# Fitting a nanobody to an antibiotic biosynthesis monooxygenase family protein

How can a binder grip a surface that offers few large side chains? The site on this target, an antibiotic biosynthesis monooxygenase family protein from Hyphomicrobiales, centres on an alanine-rich helix end and a loop containing proline and glycine. Leucines and charged residues flank it. A binder has to cover small nonpolar patches while satisfying the polar backbone it buries.

All structures here, and every gain, loss or lack of effect, were estimated by computation and not measured.

Target sequence: MQCIAAKEQTREVATEVTVINKFAISPEAIDAFLAEFRAHRDLLAAQPGFLDGALYRKVDGPGRFTIVNLARWGSVEALRSARDALVRAYAARGEDPSSAYRRLGVEADLATYQALESY

Starting nanobody sequence: QVQLVESGGGLVQAGGSLRLSCAASGINDGIYVAGWYRQAPGKERELVAGINLRLGITYYADSVKGRFTISRDNAKNTVYLQMNSLKPEDTAVYYCAAQLRRNRGTVYWGQGTQVTVSS

Structure prediction before any mutation:
């Protein structure tokens, strides 16, 4: 049984993950979206475990998402901890982190990825 | 061997001030992101303040906004938490956590320093 072989000596290196969140946003809502996004980013990026991030605007192509955010984290555990802090901060005001996005009609594709390879 | 060393805790009367320090030792690298957490008896550990030194952004929990300030020294190996207008509910063990610039995938933690605010 692998629980007997709990491997203190094989402590695994934490694996980086990349959050790739894609947003479909009407032109009228972009400024309000960016304000709310920056509030989320400021909380998340100031927490241990955050590596870096980038925000992209679509300039060409038939895809439906207008804005994409990439954020790298040192581990899924660090990301989860940071997201819990975000949820608690909003709950203290009777809200959740997605409340403003829903009011703005933003559609989101939210997922976290691990790199398969770099080239 | 990397260690975070906290100092500056102690006993103080309500309304008083303390300054916590967190120094990274055993390395020749700078701090990238740092945070101060606290845990009172019977409560979950909570993020109090965070700083991303590359982006120059800070985060504060609502309960400490306007009273606490996170900052760093010019060498970027020491992070501070200035705590003003202290209240009995600020009583907790305060923990420093940090990522270093060249090894962002690892979050280091200090052993904690007690802050006790008497009424």
């Amino acid at each position: 049984m692998q629980c007997i072989a709990a491997k203190e000596q094989t402590r695994e290196v934490a694996t980086e993950v990349t959050v790739i969140n894609k947003f479909a946003i009407s032109p009228e809502a972009i400024d309000a979206f960016l304000a709310e996004f920056r509030a989320h980013r400021d909380l998340l990026a100031a927490q241990p475990g955050f590596l870096d991030g980038a925000l992209y605007r679509k300039v060409d192509g038939p895809g439906r998402f207008t804005i994409v955010n990439l954020a790298r984290w040192g581990s899924v555990e660090a990301l989860r901890s940071a997201r819990d802090a975000l949820v608690r901060a909003y709950a203290a005001r009777g809200e959740d982190p997605s409340s403003a996005y829903r009011r703005l009609g933003v559609e989101a594709d939210l997922a976290t990825y691990q790199a398969l390879e770099s080239y | 061997q990397v260690q975070l060393v906290e100092s500056g805790g102690g006993l103080v009367q309500a309304g008083g001030s303390l300054r916590l320090s967190c120094a990274a030792s055993g390395i020749n690298d700078g701090i990238y992101v740092a945070g101060w957490y606290r845990q009172a008896p019977g409560k979950e550990r909570e993020l109090v303040a965070g700083i991303n030194l590359r982006l120059g952004i800070t985060y504060y929990a609502d309960s400490v906004k306007g009273r606490f300030t996170i900052s760093r020294d010019n060498a970027k190996n020491t992070v501070y938490l200035q705590m003003n207008s202290l209240k009995p509910e600020d009583t907790a063990v305060y923990y420093c956590a940090a990522q270093l610039r060249r090894n962002r995938g690892t979050v280091y933690w200090g052993q904690g320093t007690q802050v006790t605010v008497s009424s």

Numbering runs sequentially along each chain and follows no antibody scheme. Every change was made in the 119-residue nanobody, on the best design so far, and was judged against that design.

At the start, the nanobody's Val33, Tyr37, Gln99 and Val107 gathered around target Pro48. Its second binding loop, CDR2, lay along the target helix, where Ile51 and Asn52 hydrogen-bonded to the backbone of target Ala46 and Ala45, respectively.

## Step 1

With p.Gly35Tyr/p.Gly105Leu, predicted binding was far weaker. Gly35 in CDR1 had grazed target Pro48, and Gly105 in CDR3 had grazed target Ala14 and Leu51. The variant could not be placed reliably on the target. Replacing glycine adds bulk and restricts the backbone, and either effect may have mattered at either position.

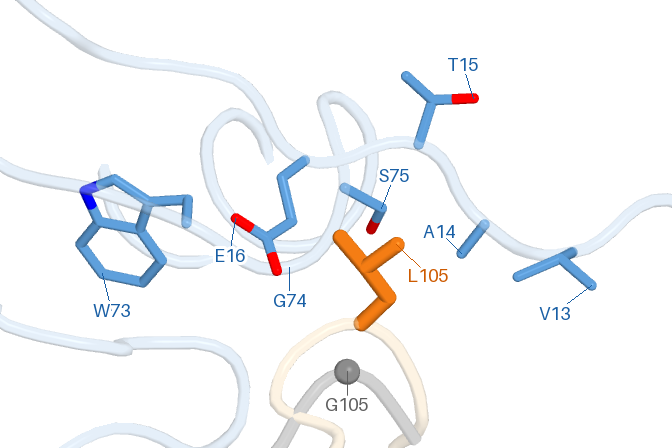
Change p.Gly105Leu, overlaid on the earlier pose near target Ala14, Glu16 and Ser75, with the old side chain gray, the new one orange and target residues blue. These views use one predicted model apiece and draw its polar contacts as dashes; the text counts only contacts that most of the models share.

## Step 2

The pair p.Leu55Val/p.Gln99Leu was far inferior by the score. Leu55 in CDR2 had only brushed target Ala45 and Phe50, whereas Gln99 in CDR3 had hydrogen-bonded to the backbone of target Gly49 and Phe50. No dependable complex emerged. A leucine side chain may suit that polar backbone poorly, though neither change was tested alone.

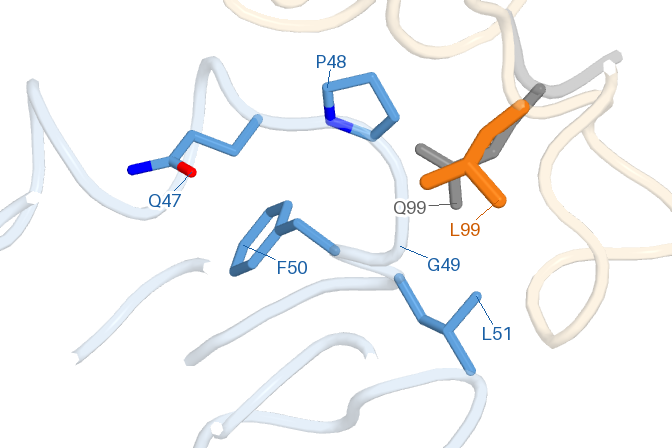
Change p.Gln99Leu, overlaid on the earlier pose beside target Pro48, Gly49 and Phe50.

## Step 3

After p.Tyr59Gly/p.Val107Asn, the nanobody was much less likely to bind, by the model. Tyr59 in CDR2 had rested on target Leu43, and Val107 in CDR3 on target Pro48. Removing the ring and making the valine polar plausibly weakened both nonpolar contacts, and the binding position became uncertain.

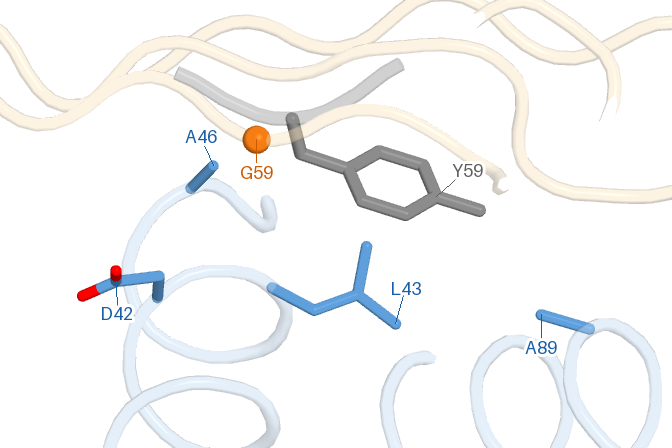
Change p.Tyr59Gly near target Asp42, Leu43 and Ala46.

## Step 4

The change p.Val107Ile gave stronger predicted binding and was carried forward. Both side chains lay against target Pro48. Isoleucine keeps valine's branch next to the backbone and adds one carbon, so it may have covered the proline ring more fully.

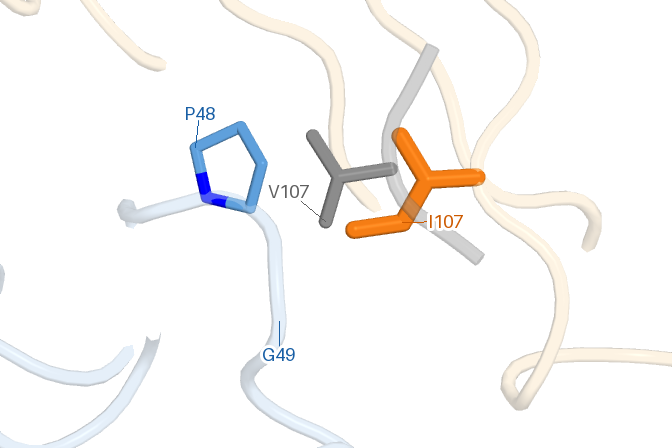
Change p.Val107Ile beside target Pro48 and Gly49.

## Step 5

Next came p.Ile107Leu, which was inferior by the score, so isoleucine stayed. Leucine still met target Pro48 and even gained a main-chain hydrogen bond with target Glu12. The contacts do not explain the decline, but since the two residues are isomers, the position of the branch may have mattered.

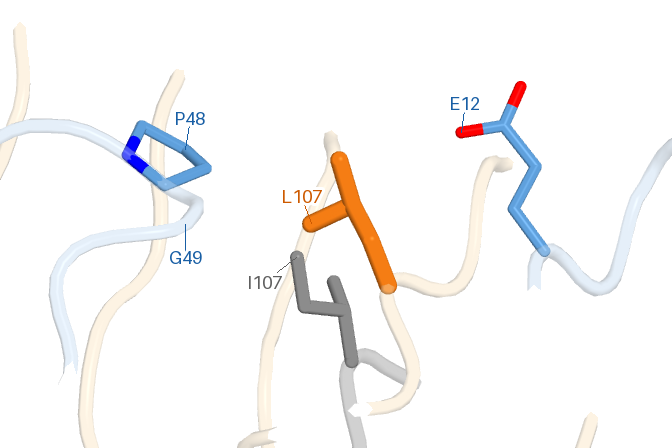
Change p.Ile107Leu with target Glu12, Pro48 and Gly49.

## Step 6

On its own, p.Tyr59Trp made predicted binding much weaker. Tyrosine had been lying against target Leu43 and Ala85, while the tryptophan variant had no trustworthy placement. Both residues are aromatic, which suggests that the larger double ring, or the loss of the hydroxyl, fitted these helices poorly.

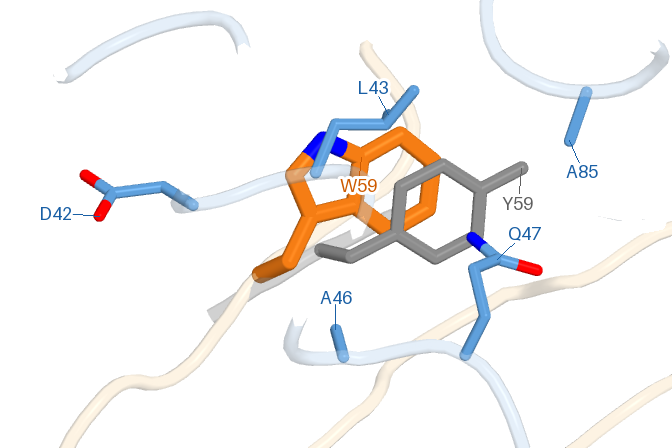
Change p.Tyr59Trp near target Asp42, Leu43 and Ala85.

## Step 7

The CDR2 changes p.Gly50Arg/p.Ile51Thr/p.Ile57Pro/p.Tyr59Trp left the design far less likely to bind, by the model. The nanobody adopted a different pose, with its Arg50 hydrogen-bonding to the backbone of target Ala45 and leaning on target Phe50.

Meanwhile, position 51 lost its main-chain bond to target Ala46, position 57 left target Asp42, Ala45 and Ala46, and Trp59 merely skimmed target Asp42. The arginine's new contacts apparently could not make up for losing so much of the hold on the helix.

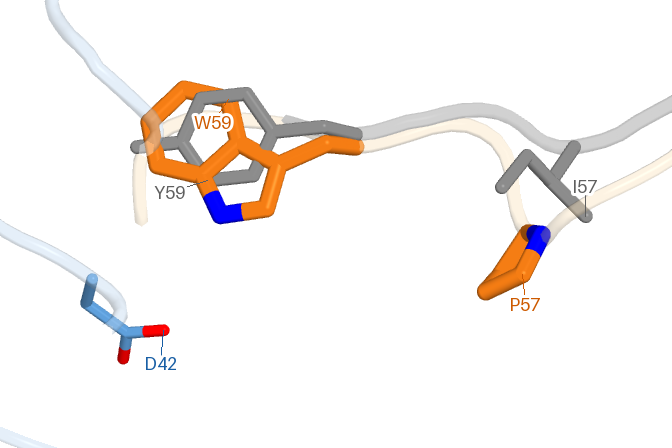
Changes p.Tyr59Trp/p.Ile57Pro near target Asp42, with the old binder overlaid on the new pose.

## Step 8

For p.Gly50Ser/p.Thr58Val/p.Tyr59Arg/p.Gly105Thr, the result was far inferior by the score. The nanobody's Gly50 and Thr58 had lightly touched target Ala46, and its Gly105 target Leu51. The variant found no convincing pose. Exchanging the Tyr59 ring on target Leu43 and Ala85 for a flexible, charged chain is one possible cause among the four changes.

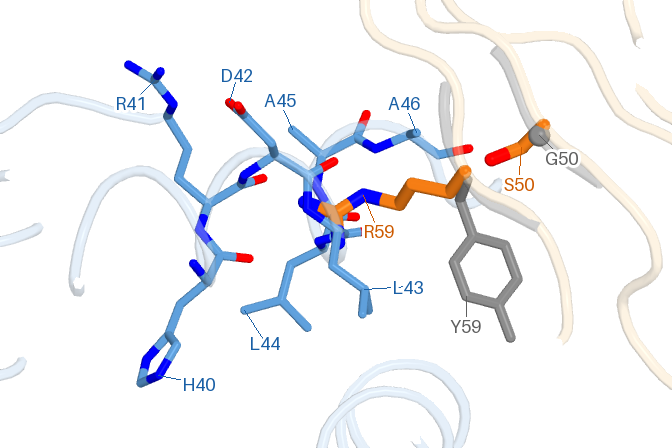
Changes p.Tyr59Arg/p.Gly50Ser, overlaid on the earlier pose near target Asp42, Leu43 and Ala46.

## Step 9

The single change p.Ala34Leu weakened predicted binding sharply. Ala34 in CDR1 had made only marginal contact with target Ala46 and Pro48, and the variant's position was unresolved. This side chain usually points into a nanobody's core, so leucine may have disturbed the support beneath the binding loops.

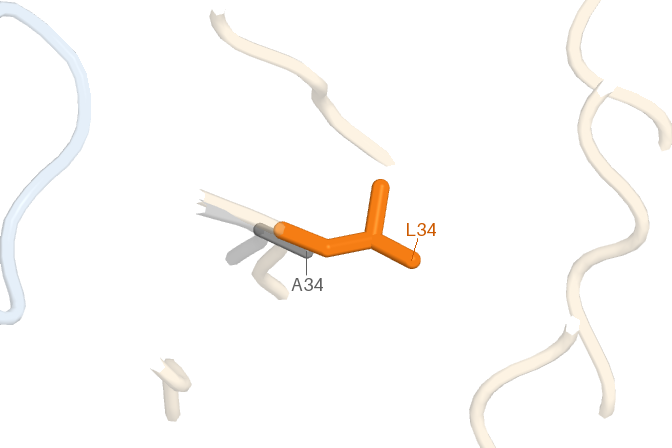
Change p.Ala34Leu, overlaid on the earlier pose, with no target residue close enough to draw.

## Step 10

With p.Asn52Ser, the model rated the nanobody much less likely to bind. Asn52 in CDR2 had hydrogen-bonded to the backbone of target Ala45, and no reliable complex remained after the change. Serine is polar too, but shorter, and may have been unable to reach the backbone at this helix end.

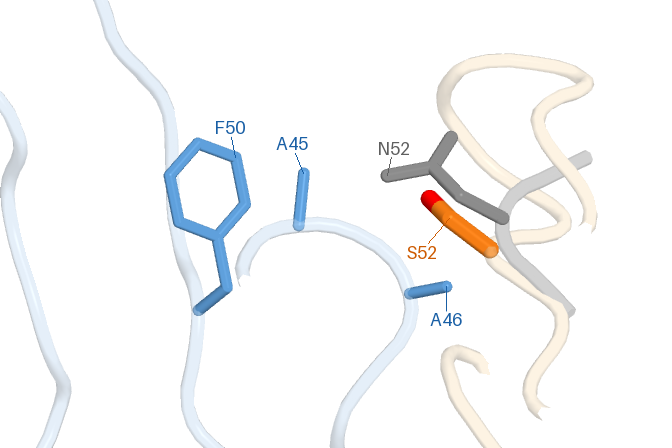
Change p.Asn52Ser beside target Ala45, Ala46 and Phe50.

## Step 11

Predicted binding for p.Ile57Met/p.Gly105Arg was weaker. Ile57 had covered target Asp42, Ala45 and Ala46, whereas methionine lay against target Arg41 and Asp42. The new Arg105 formed a salt bridge with target Glu16 but also approached target Arg72. That repulsion, the uncovered alanines, or both may have outweighed the bridge.

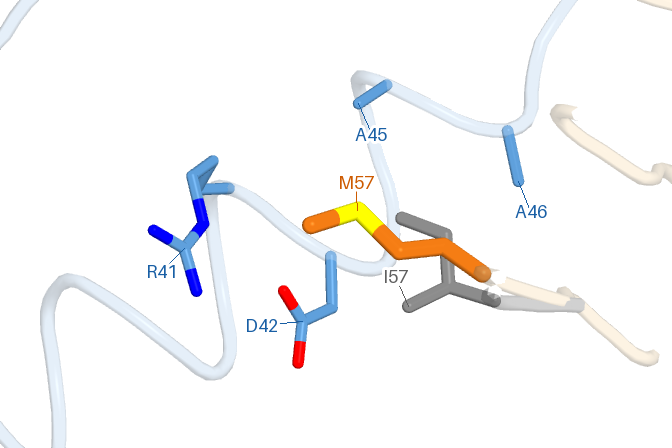
Change p.Ile57Met with target Arg41, Asp42, Ala45 and Ala46.

## Step 12

The combination p.Gly50Trp/p.Asn52Met proved far inferior by the score, and its pose was uncertain. It put a large ring where Gly50 had skimmed target Ala46 and removed the Asn52 amide that bonded to target Ala45. Crowding could have contributed, as could the loss of the hydrogen bond, in keeping with step 10.

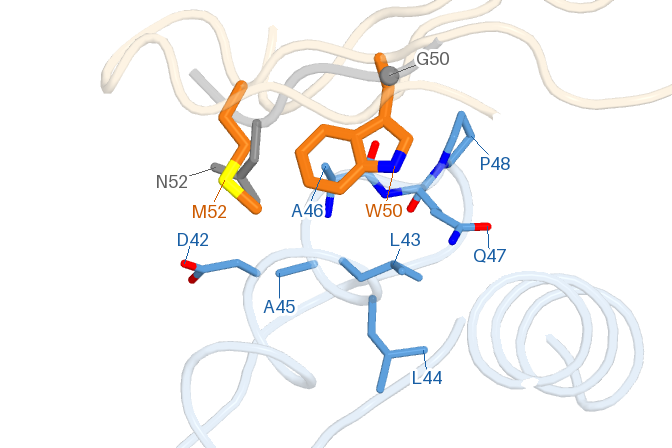
Changes p.Asn52Met/p.Gly50Trp, overlaid on the earlier pose near target Ala45, Ala46 and Gln47.

## Step 13

The pair p.Val33Gly/p.Gln99Asn made the design more likely to bind, by the model, and it became the best design so far. Val33 in CDR1 had pressed on target Gln47 and Pro48, while glycine only grazed the proline. Asn99 kept its contact with that proline but lacked glutamine's bonds to the backbone of target Gly49 and Phe50.

The pose shifted. The nanobody's Tyr37 traded contact with target Pro48 for a hydrogen bond to target Gln47, its Leu47 reached target Leu43, and its Leu55 reached target Phe50. Its Tyr32 lost contact with target Phe50 and a bond to the backbone of target Leu51. The smaller side chains may together have allowed a better overall seating, and the Gln99 hydrogen bonds were evidently dispensable in this setting.

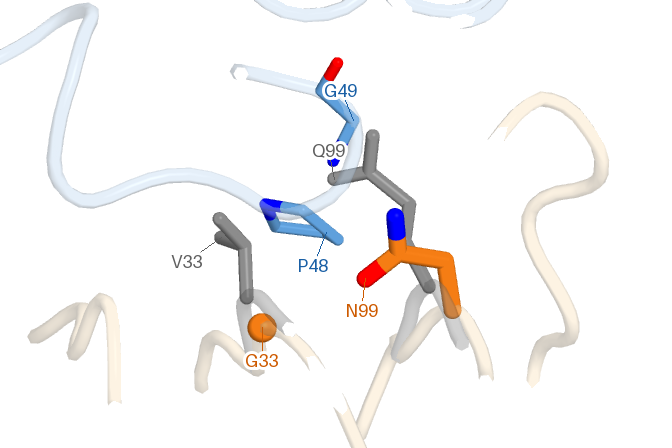
Changes p.Gln99Asn/p.Val33Gly near target Pro48 and Gly49, with the old binder overlaid on the new pose.

## Step 14

Under p.Gly50Ser/p.Leu55Arg/p.Tyr59Phe/p.Arg104Asn, predicted binding became far weaker. Ser50 gained hydrogen bonds to target Gln47 and the backbone of target Ala46, and Arg55 stayed against target Phe50. The nanobody's Asn52 and Arg54 also picked up contacts with target Ala46 and Leu51, respectively.

However, Phe59 kept target Leu43 but lost target Asp42, and Asn99 left target Pro48. In CDR3, Asn104 lacked arginine's salt bridge to target Glu16 and its contact with target Leu51. These losses seem to have outweighed the gains, though their separate shares are unknown.

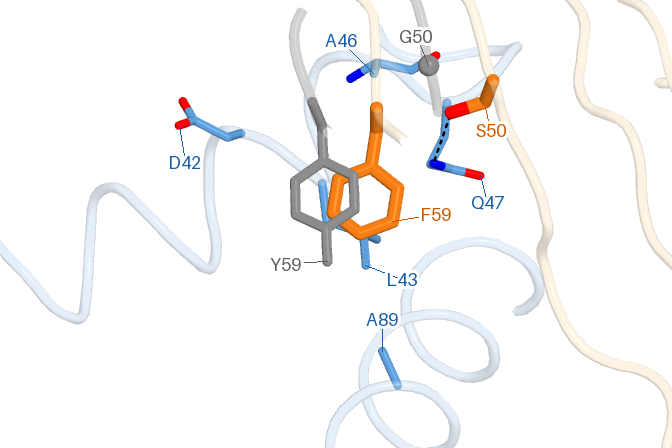
Changes p.Tyr59Phe/p.Gly50Ser near target Leu43, Ala46 and Gln47.

## Step 15

The set p.Leu53Val/p.Leu55Glu/p.Leu100Phe/p.Ile107Val was superior by the score and was carried forward. Positions 53 in CDR2 and 100 in CDR3 had no persistent target contact before or after, and Glu55 gave up leucine's contact with target Phe50. Val107 met target Pro48 and Ala78, just as isoleucine had.

The contacts leave this gain unexplained. Because valine returned alongside other changes and after a shift in pose, the result does not overturn step 4.

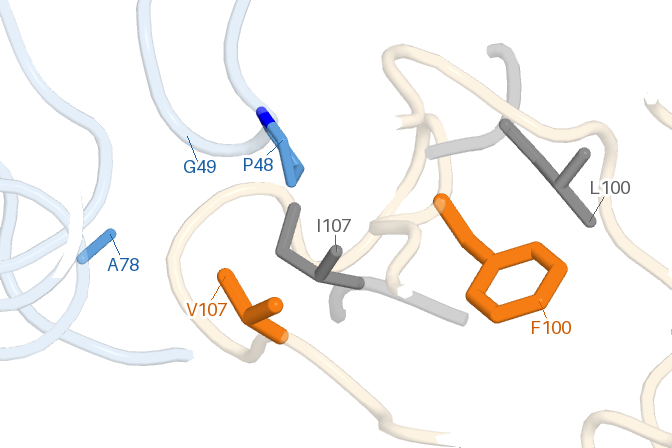
Changes p.Ile107Val/p.Leu100Phe with target Pro48, Gly49 and Ala78.

## Step 16

Introducing p.Gly33Tyr/p.Thr58Leu made the nanobody far less likely to bind, by the model. Gly33 had sat at the edge of target Pro48, and Thr58 at the edge of target Ala46. The variant could not be positioned with confidence. Valine had been accommodated at position 33 earlier, but an aromatic ring may have been too large.

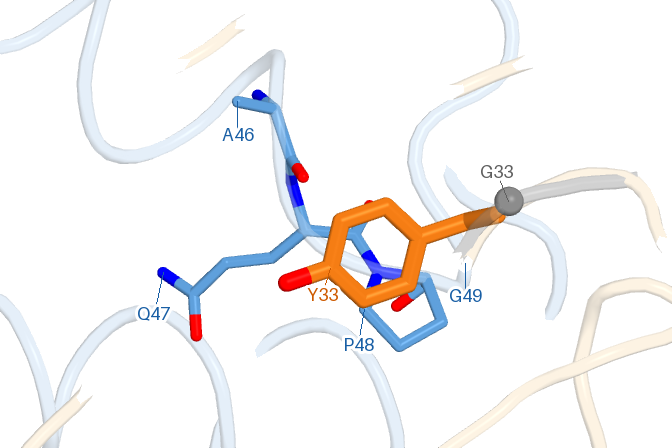
Change p.Gly33Tyr, overlaid on the earlier pose near target Gln47, Pro48 and Gly49.

## Step 17

For p.Gly33Trp/p.Ala97Phe, predicted binding was much weaker. Gly33 and Ala97, the latter at the base of CDR3, had both lightly touched target Pro48. No credible pose was found with rings in their places, perhaps because they filled the space that the proline had occupied.

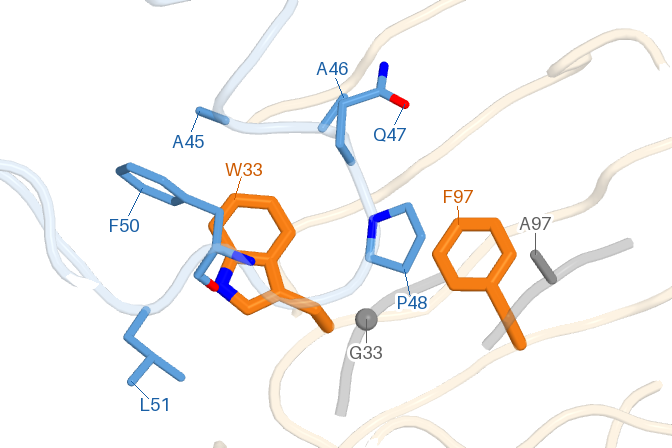
Changes p.Gly33Trp/p.Ala97Phe near target Gln47, Pro48 and Phe50.

## Step 18

Alone, p.Ala97Ile was far inferior by the score. Alanine had just reached target Pro48, and isoleucine left the complex poorly defined. A slight contact need not mean spare room: the branched side chain may have crowded the proline or the neighbouring nanobody residues.

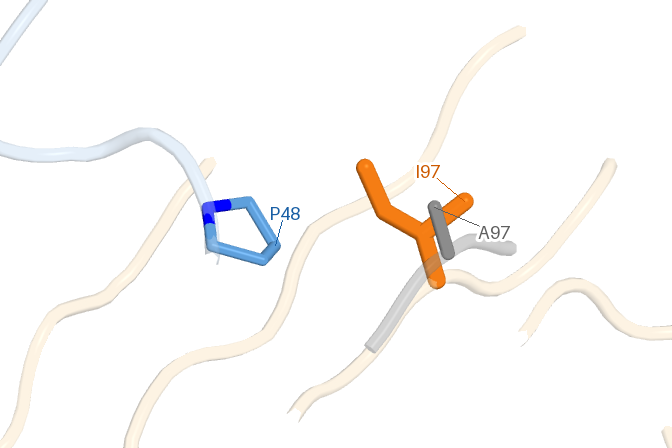
Change p.Ala97Ile beside target Pro48.

## The resulting design

The overall best came from step 15. Its predicted binding was far stronger than that of the starting nanobody, and its interface was modelled with confidence. It carried p.Val33Gly/p.Leu53Val/p.Leu55Glu/p.Gln99Asn/p.Leu100Phe, with position 107 back at its original valine.

Final nanobody sequence: QVQLVESGGGLVQAGGSLRLSCAASGINDGIYGAGWYRQAPGKERELVAGINVREGITYYADSVKGRFTISRDNAKNTVYLQMNSLKPEDTAVYYCAANFRRNRGTVYWGQGTQVTVSS

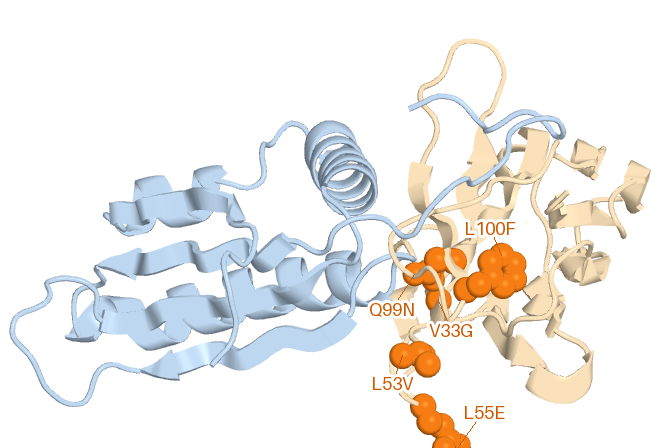
The whole final complex, with the target pale blue, the nanobody pale orange and side chains that differ from the start as orange spheres.

## What this target wants from a binder

The predictions favored close contact with target Pro48, supplied by the nanobody's Asn99 and by valine or isoleucine at position 107. Nearby, they favored small residues: glycine at 33, in company with Asn99, glycine at 35 and alanine at 97. Alanine was also preferred at 34.

Along the target helix, the favored arrangement kept the nanobody's Asn52 bonded to the backbone of target Ala45, its Ile51 main chain bonded to target Ala46, and its Tyr59 against target Asp42 and Leu43. Asn52 and Tyr59 had the clearest support, since a single replacement at either was very costly.

Around this centre, the nanobody's Arg104 paired with target Glu16 and, like its Tyr32, rested on target Leu51. The framework contributed as well, with Tyr37 bonding to target Gln47, Leu47 covering target Leu43 and Gln47, Glu44 pairing with target Arg88, and Tyr95 and Trp109 meeting target Cys3. None of these residues was tested alone.

The predictions argued against bulk at the small positions around target Pro48, and against serine at nanobody position 52, tryptophan at 59 or leucine at 107. Every variant that replaced the nanobody's Gly50 or Gly105 also fared worse, though always with other changes present. A new hydrogen bond or salt bridge did not ensure stronger predicted binding, and the results favored preserving the close fit around the target's helix end and proline loop.